Mutating a minibinder against histidinol-phosphatase

The target is histidinol-phosphatase from Bacillota, possibly a single domain of it: MDGHITLKGNYRKDVLDAFVEQAQKTKLSQLVILEPSSMFLECASLYKEVRATYPCQQEWYQAQNICSIMDYHAFIDAMRRESFPIPVKFGICVDYFTQHEILLSQMKAAYSYDCFVGCIRFIDNIAYSWDPQSKEMLWDKYNAAFLYRRYYEMMYALITSRLFDGVSGFDNIHHMQMKPGYSLQHTYNKLAMLLALQHMYVEDDARDVLSVRGSSGRLSEAFREICMAKHIRIVPCSYAERPEEMCY

The starting minibinder is: MKFSSEELREILREFLLDGMDENVIELLIRNGLSEEDFEEVIREVLEETKDDEDKQEYIKEIAEAFKEMKR

Folding the sequences together gives this model.
Amino acid sequence: MDGHITLKGNYRKDVLDAFVEQAQKTKLSQLVILEPSSMFLECASLYKEVRATYPCQQEWYQAQNICSIMDYHAFIDAMRRESFPIPVKFGICVDYFTQHEILLSQMKAAYSYDCFVGCIRFIDNIAYSWDPQSKEMLWDKYNAAFLYRRYYEMMYALITSRLFDGVSGFDNIHHMQMKPGYSLQHTYNKLAMLLALQHMYVEDDARDVLSVRGSSGRLSEAFREICMAKHIRIVPCSYAERPEEMCY
Amino acid sequence: MKFSSEELREILREFLLDGMDENVIELLIRNGLSEEDFEEVIREVLEETKDDEDKQEYIKEIAEAFKEMKR
Repeated sequence: MDGHITLKGNYRKDVLDAFVEQAQKTKLSQLVILEPSSMFLECASLYKEVRATYPCQQEWYQAQNICSIMDYHAFIDAMRRESFPIPVKFGICVDYFTQHEILLSQMKAAYSYDCFVGCIRFIDNIAYSWDPQSKEMLWDKYNAAFLYRRYYEMMYALITSRLFDGVSGFDNIHHMQMKPGYSLQHTYNKLAMLLALQHMYVEDDARDVLSVRGSSGRLSEAFREICMAKHIRIVPCSYAERPEEMCY
Repeated sequence: MKFSSEELREILREFLLDGMDENVIELLIRNGLSEEDFEEVIREVLEETKDDEDKQEYIKEIAEAFKEMKR
């Protein structure tokens, strides 16, 4: 299966058919479309604090915010009336904010998504993985151990919120290649136990290393091993935005 | 995934020693933690932490919270 491809607002059957054709060529059992919450006009309230914290984050948000969620819902409704040679599922990948759990609950209730997936791209409303901006906004200002603890505290809240079927980018805090200054083993075991109790899955980057551009949702080896030992479902994902990016 | 009695007991022990909130208690109940298993783990952890007055008080508070959730 591929658990995370993105149409990025290109809501047309011929576009989806191209992804499905590629999925057949690579012998995938299932395809899951996840659209990011940041691209939808109606999700602006989730990003109120992010937009206010740094000018570059407001600029980022303006570039993301490109279509109506109602266009996506209409597309899903139309595609659910179609027949595909493999199962096709439709969901949303949502930025988790502790202060916005009510809004996230309302989004989940407003439409019958096949999956509702959470991610953490902002530590206390500040982007942590932008090169070089996040260095000035976070890593140069705060102790790395503190930022790692805050990230996994937010992850704890995401998992215990009961809103999500899965987590995207569980280990993405490692993207800036900072050292946490303490062992993550205890943190990983505790969060994996919670994932198991919630019957949640985790996404992992399944792309061939030689064919990838470099940015990755790849789990650390340590966390992957813990997930396997606790029988947590690991969902392979390409994060493809075009069919040719579905390379395994 | 279906949890065995022993798996649920080990998870409860881990969170009692580390610290837990009502969400974790509720998750354990939803996954089939029995009152017998809960009470036995509480007794074991209370014995293991008998020299730590703060942990003793905390664990007793968790035990009361569990009983209220089961009512």

Nothing here is measured by experiment; all structures and effects on binding are computed predictions.

Does alanine in place of Ile11, in the binder's first helix, make it stick better to the target?

Result: Yes, predicted binding improves, and this becomes the parent sequence for the next step. Ile11 lies against the target's Met193 and Leu197, whereas alanine reaches only Met193. The binder's Phe3 now meets Met193 and its Phe15 meets Leu197, so the smaller side chain may let these rings settle onto the hydrophobic surface.

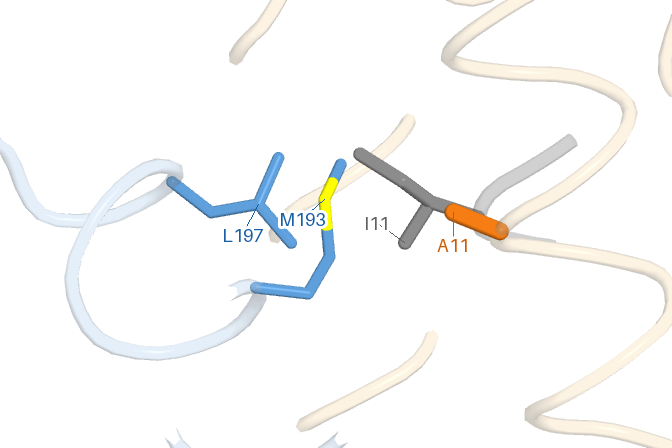
Alanine (orange) in place of Ile11 (gray), with the target's Met193 and Leu197 (blue). The close-ups each come from a single predicted structure, whose polar contacts are dashed; some don't hold up in repeat predictions, and the text doesn't count them.

Does leucine in place of the binder's Ala11 raise binding?

Result: It doesn't; predicted binding falls sharply, and alanine stays. Alanine touches the target's Met193, but the leucine variant cannot be placed reliably. Isoleucine is equally large and does give a modelled complex, so shape may matter as well as bulk.

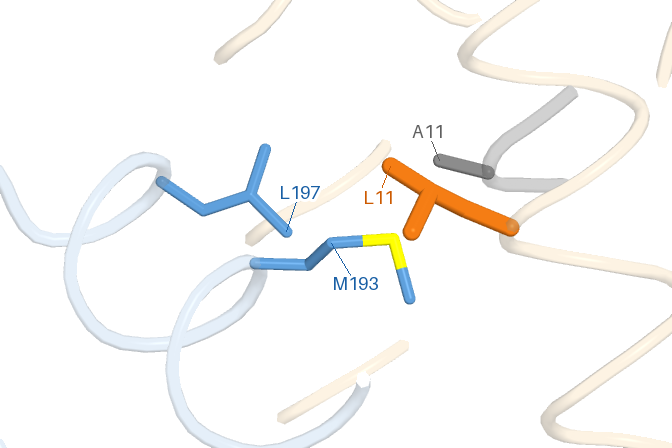
Leucine in place of Ala11, with the target's Met193 and Leu197.

What happens when the binder carries histidine in place of Met1?

Result: Binding is predicted to improve, and the mutation is kept. Both residues, at the tip of the opening loop, rest against the target's His231. Ring-to-ring contact may suit that spot, though the contacts show no clear gain, and the binder's Val24 slips away from the target's Tyr156 and Leu194.

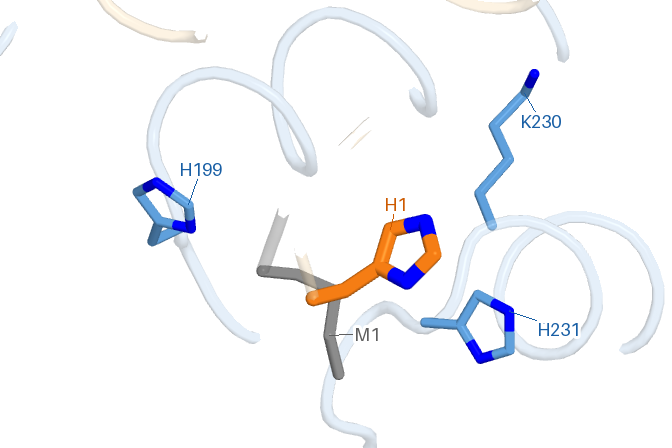
Histidine in place of Met1, with the target's His199, Lys230 and His231.

Does the binder hold better with tyrosine in place of Leu8, histidine in place of Met20, glutamate in place of Asp21 and asparagine in place of Glu26?

Result: No, predicted binding is much worse, and the parent sequence stands. In the parent, Leu8 grazes the target's Leu197, Met20 lies against Tyr156 and Lys190, Asp21 skims Tyr156, and Glu26 forms a salt bridge with Arg162. The variant has no dependable placement, and no single mutation can be blamed.

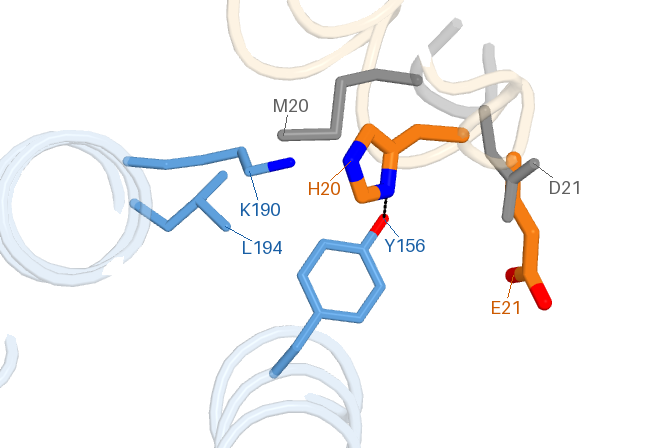
Histidine in place of Met20 and glutamate in place of Asp21, with the target's Tyr156, Lys190 and Leu194.

Is binding raised by lysine in place of the binder's Asn23, alanine in place of Leu27, arginine in place of Lys60 and lysine in place of Ala65?

Result: It is, by prediction, and all four enter the parent sequence. In the second helix, position 23 trades a backbone hydrogen bond to the target's Arg162 for contact with Thr160, and position 27 draws back from Leu197 and Gln198. Positions 60 and 65, in the fourth helix, make no lasting target contact. The binder's Asp21 gains a hydrogen bond to the target's Tyr156, while Glu26 loses its salt bridge. The smaller residue at 27 may let the helix reseat, but its effect is not isolated.

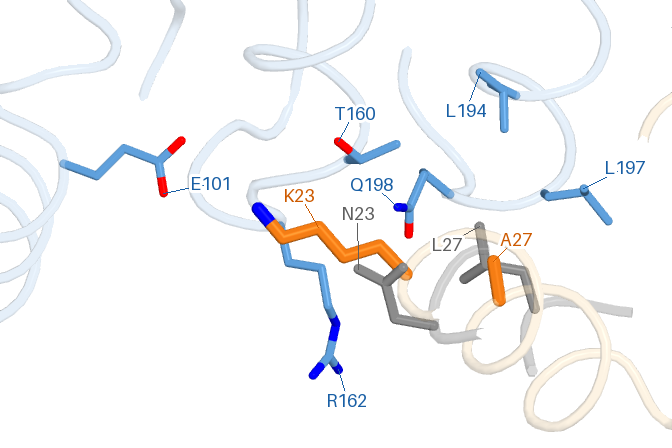
Alanine in place of Leu27 and lysine in place of Asn23, with the target's Thr160, Arg162, Leu197 and Gln198 among the residues drawn.

What happens with serine in place of the binder's His1 and valine in place of Ile59?

Result: Predicted binding deteriorates, so neither is kept. Serine gives up the contact with the target's His231 and only brushes His199. Position 59 stays off the interface, making the shortened first residue the likelier cause, although valine could affect the fold.

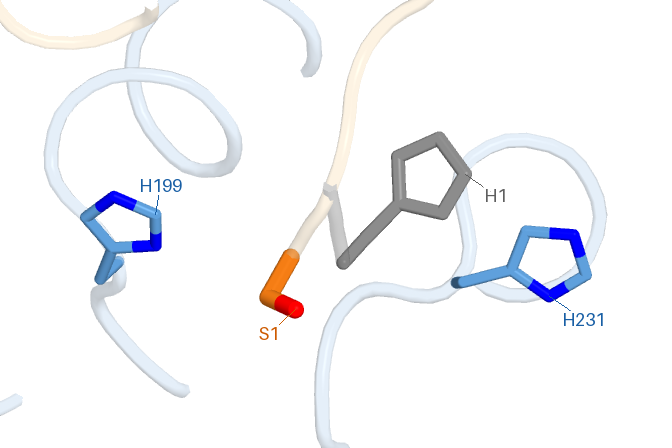
Serine in place of His1, with the target's His199 and His231.

Does the binder stick better with glutamate in place of Asp21, isoleucine in place of Val24, leucine in place of Ala27 and phenylalanine in place of Arg30?

Result: No, predicted binding drops steeply, and the set is discarded. Ile24 adds contact with the target's Thr160, and Leu27 presses against Leu197 and Gln198. However, Glu21 loses the hydrogen bond to Tyr156. Phe30 leaves the interface, whereas Arg30 bonds to Gln198 despite lying beside the like-charged Arg162. The added hydrophobic contact seems not to repay the lost polar bonds.

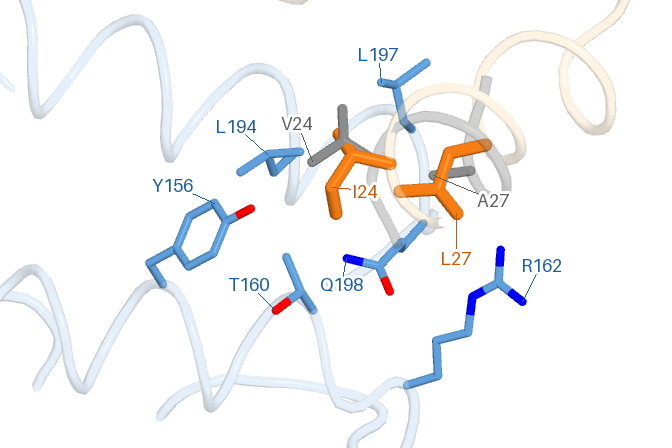
Isoleucine in place of Val24 and leucine in place of Ala27, with target residues including Tyr156, Thr160, Leu194, Leu197 and Gln198.

Do tyrosine in place of the binder's Phe3, glutamate in place of Phe15, tyrosine in place of Leu28 and methionine in place of Asn31 raise binding?

Result: They don't; predicted binding is far lower, with no trustworthy complex, and the parent sequence remains. The parent's Phe3, Phe15 and Leu28 together cover the target's Met193, Leu194, Ala196 and Leu197, a patch that probably disfavors a buried charge or hydroxyl. Methionine also cannot replace Asn31's hydrogen bonds to the target's His199 and the backbone of Leu197.

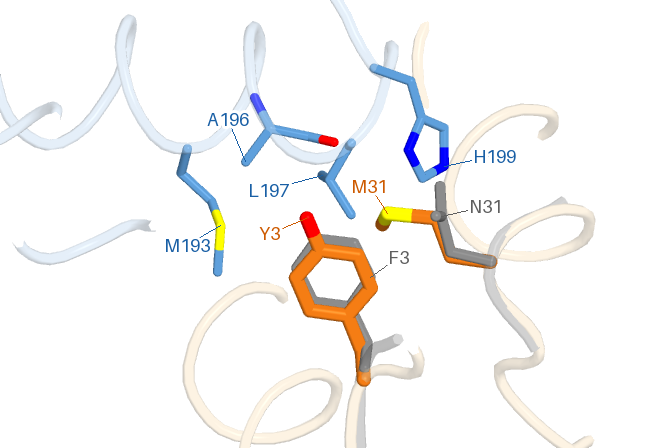
Tyrosine in place of Phe3 and methionine in place of Asn31, laid onto the earlier design's pose, with the target's Met193, Ala196, Leu197 and His199.

What happens when the binder carries isoleucine in place of each of Phe15, Val24 and Asn31, plus aspartate in place of Arg30?

Result: Predicted binding deteriorates greatly, and none is retained. Aspartate might be expected to suit the target's Arg162, yet no reliable complex emerges. Any such benefit could be masked by losing the Phe15 ring and the Asn31 hydrogen bonds, or by enlarging Val24 against the target's Tyr156 and Leu194.

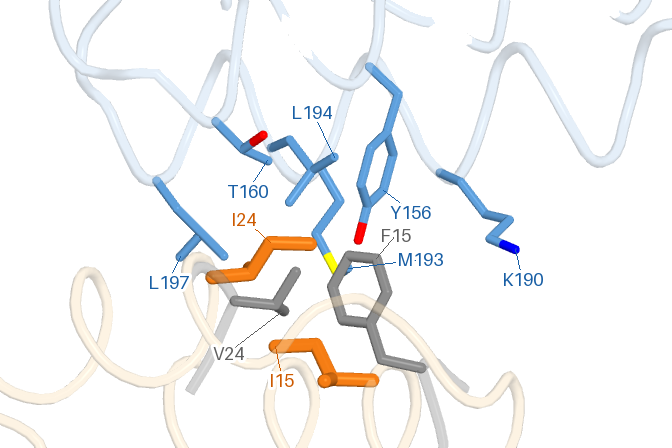
Isoleucine in place of Val24 and of Phe15, with the target's Tyr156, Thr160, Lys190, Met193, Leu194 and Leu197.

Does alanine in place of the binder's Leu12 make it stick better?

Result: No, predicted binding stays roughly where it was, and leucine is retained. Neither side chain at this first-helix position keeps contact with the target. The binder's Val24 loses touch with the target's Tyr156 and Leu194 at no evident cost.

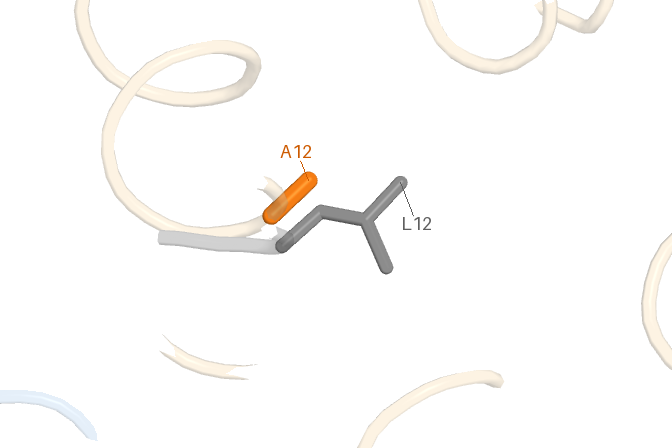
Alanine in place of Leu12, with no target residue near enough to draw.

Is binding raised by glutamate in place of the binder's Leu8 and glycine in place of Asp18?

Result: It isn't; predicted binding falls heavily, no credible placement is found, and both are dropped. Asp18 hydrogen-bonds to the target's His186 and pairs with the charge of Lys190. Glycine can do neither and tends to loosen helices. Glutamate at position 8, close to the target's hydrophobic Leu197, could also contribute.

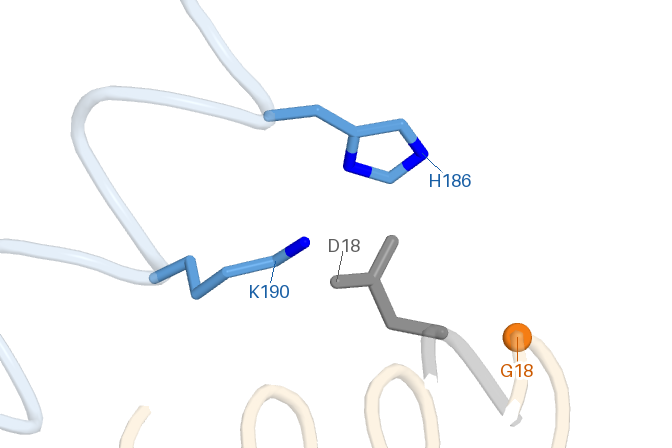
Glycine in place of Asp18, with the target's His186 and Lys190.

What happens with isoleucine in place of the binder's Phe15, serine in place of Asp18, asparagine in place of Asp21 and tyrosine in place of Asn31?

Result: Predicted binding is much weaker, and the parent sequence is unchanged. The variant cannot be positioned with any certainty. It removes the ring lying on the target's Met193 and Leu194 and the charge facing Lys190, and alters the hydrogen-bond partners of Tyr156 and His199, so several causes are plausible.

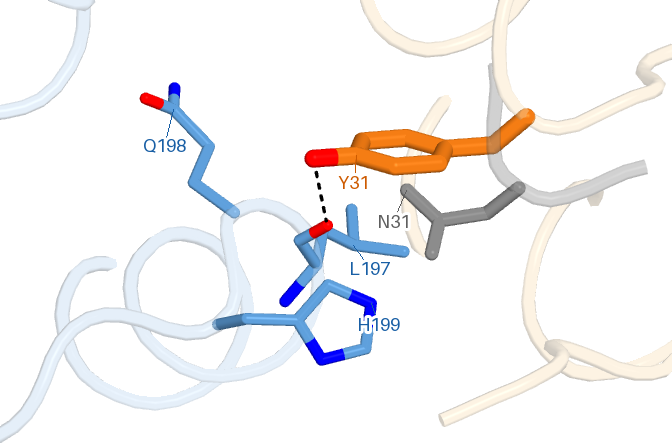
Tyrosine in place of Asn31, with the target's Leu197, Gln198 and His199.

Does the binder hold better with tryptophan in place of Phe3, glycine in place of Glu7, and asparagine in place of both Gly19 and Asp21?

Result: No, predicted binding is far worse, with no dependable complex, and the set is rejected. Tryptophan may be too large for Phe3's place against the target's Met193, Ala196 and Leu197. Glu7 and Gly19 scarcely reach the target, but adding glycine to a helix or removing it from a loop can disturb the fold. Asp21's bond to the target's Tyr156 may also suffer.

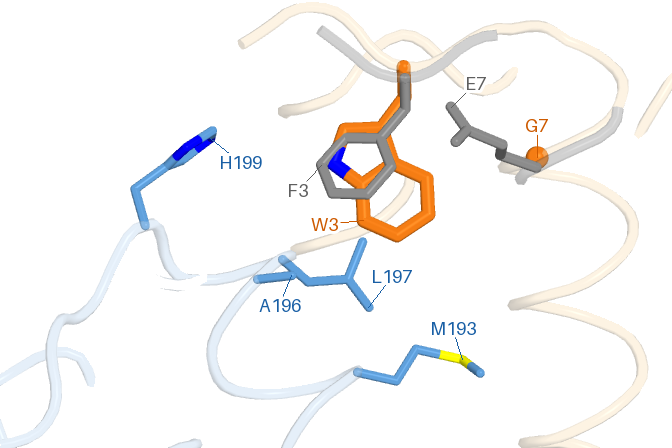
Tryptophan in place of Phe3 and glycine in place of Glu7, with the target's Met193, Ala196, Leu197 and His199.

Do leucine in place of the binder's Phe3 and isoleucine in place of Ala11 raise binding?

Result: They do, by prediction, and the pair joins the parent sequence. Leu3 keeps the target's Ala196 and Leu197 but releases Met193, while Ile11 covers both Met193 and Leu197. The binder's Glu10 and Glu14 also meet Met193, and Glu14 gains a hydrogen bond to His186. Since removing Ile11 helps when Phe3 is present, these positions may share limited room.

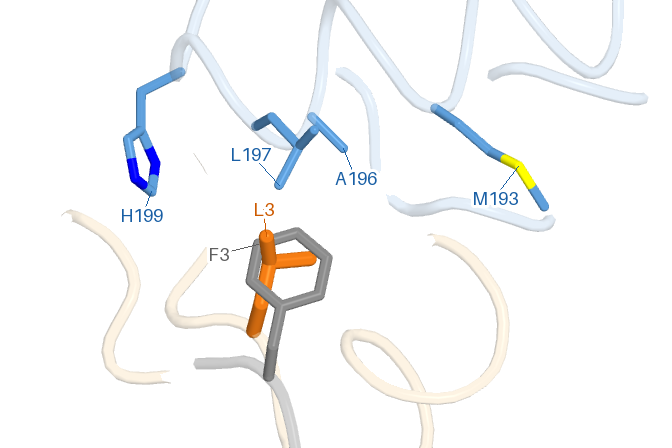
Leucine in place of Phe3, with the target's Met193, Ala196, Leu197 and His199.

What happens with phenylalanine in place of the binder's Leu3, methionine in place of Leu46, glutamate in place of Lys50 and lysine in place of Arg71?

Result: Predicted binding deteriorates, so Leu3 and the others stay. Phenylalanine touches the same target residues, Ala196 and Leu197, while the binder's Glu10 loses Met193. This fits crowding between Phe3 and Ile11, although the other mutations, all off the interface, may play a part.

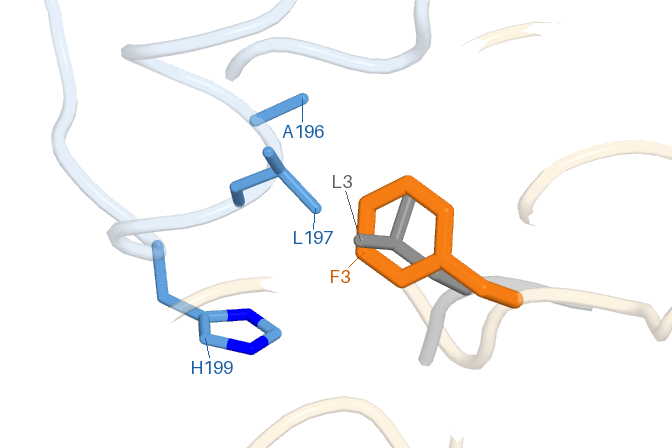
Phenylalanine in place of Leu3, with the target's Ala196, Leu197 and His199.

Does valine in place of Asn31, in the binder's second helix, make it stick better?

Result: No, predicted binding is much worse, and asparagine stays. Valine still rests against the target's Leu197 but cannot hydrogen-bond to its backbone or to His199. As this mutation comes alone, it strongly suggests that those bonds matter.

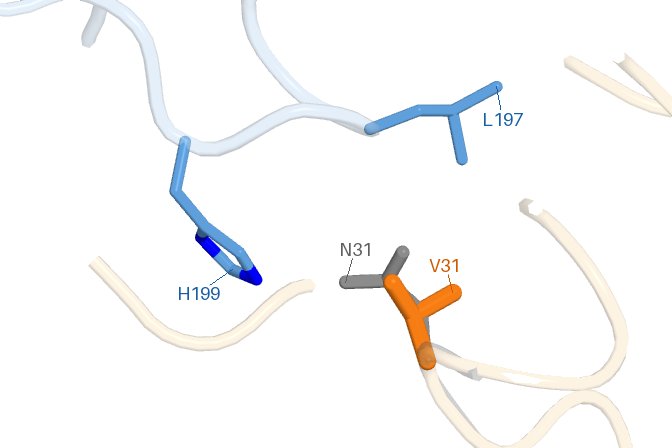
Valine in place of Asn31, with the target's Leu197 and His199.

Is binding raised by isoleucine in place of the binder's Leu3, asparagine in place of Asp21, leucine in place of Lys23 and glycine in place of Ala27?

Result: It isn't; predicted binding falls a long way, and the parent sequence is kept. Ile3 and Leu23 keep their target partners, Asn21 still bonds to the target's Tyr156 with less close contact, and Glu26 regains its salt bridge to Arg162. Gly27 nearly loses Leu197 and may weaken its helix, but the contacts do not explain so large a fall.

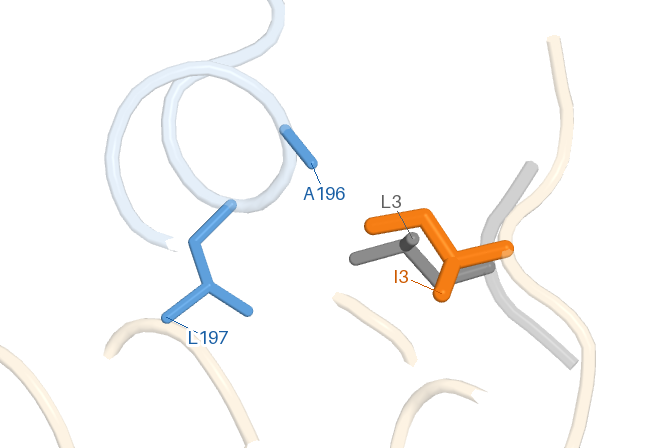
Isoleucine in place of Leu3, with the target's Ala196 and Leu197.

The best design overall has a confidently modelled interface and is predicted to bind far better than the start. It carries the mutations His1, Leu3, Lys23, Ala27, Arg60 and Lys65, with the original Ile11 restored: HKLSSEELREILREFLLDGMDEKVIEALIRNGLSEEDFEEVIREVLEETKDDEDKQEYIREIAEKFKEMKR

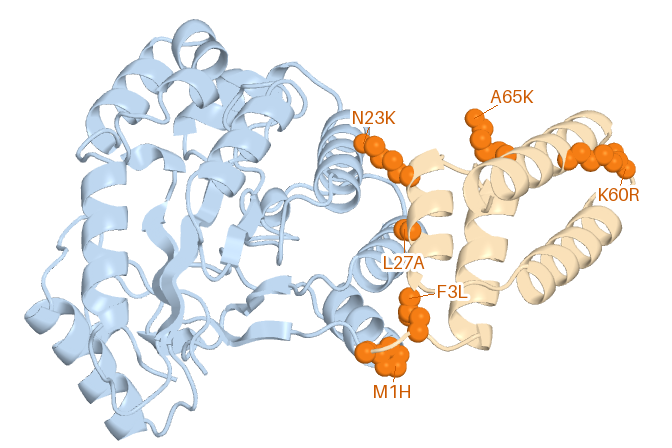
The final complex, with the target pale blue, the binder pale orange and side chains differing from the start as orange spheres.

The predictions favor a closely fitted hydrophobic cover for the target's Met193, Leu194, Ala196 and Leu197, supplied by the binder's Leu3, Ile11, Phe15, Ala27 and Leu28. Positions 3 and 11 appear best chosen together, with leucine beside isoleucine or alanine beside phenylalanine.

Around that patch, they favor an amide at binder position 31 for the target's His199 and Leu197 backbone, and histidine at position 1 against His231. With less direct evidence, they also favor acidic residues at 14 and 18 facing His186 and Lys190, Asp21 bonding to Tyr156, Lys23 against Thr160 and Arg30 reaching Gln198. A salt bridge to the target's Arg162 seems dispensable.

The clearest things to avoid are leucine at binder position 11, at least alongside Phe3, and valine at 31. Replacing Phe15 or Asp18 and putting glycine into the interface helices also go with poor predictions, though always in company with other mutations.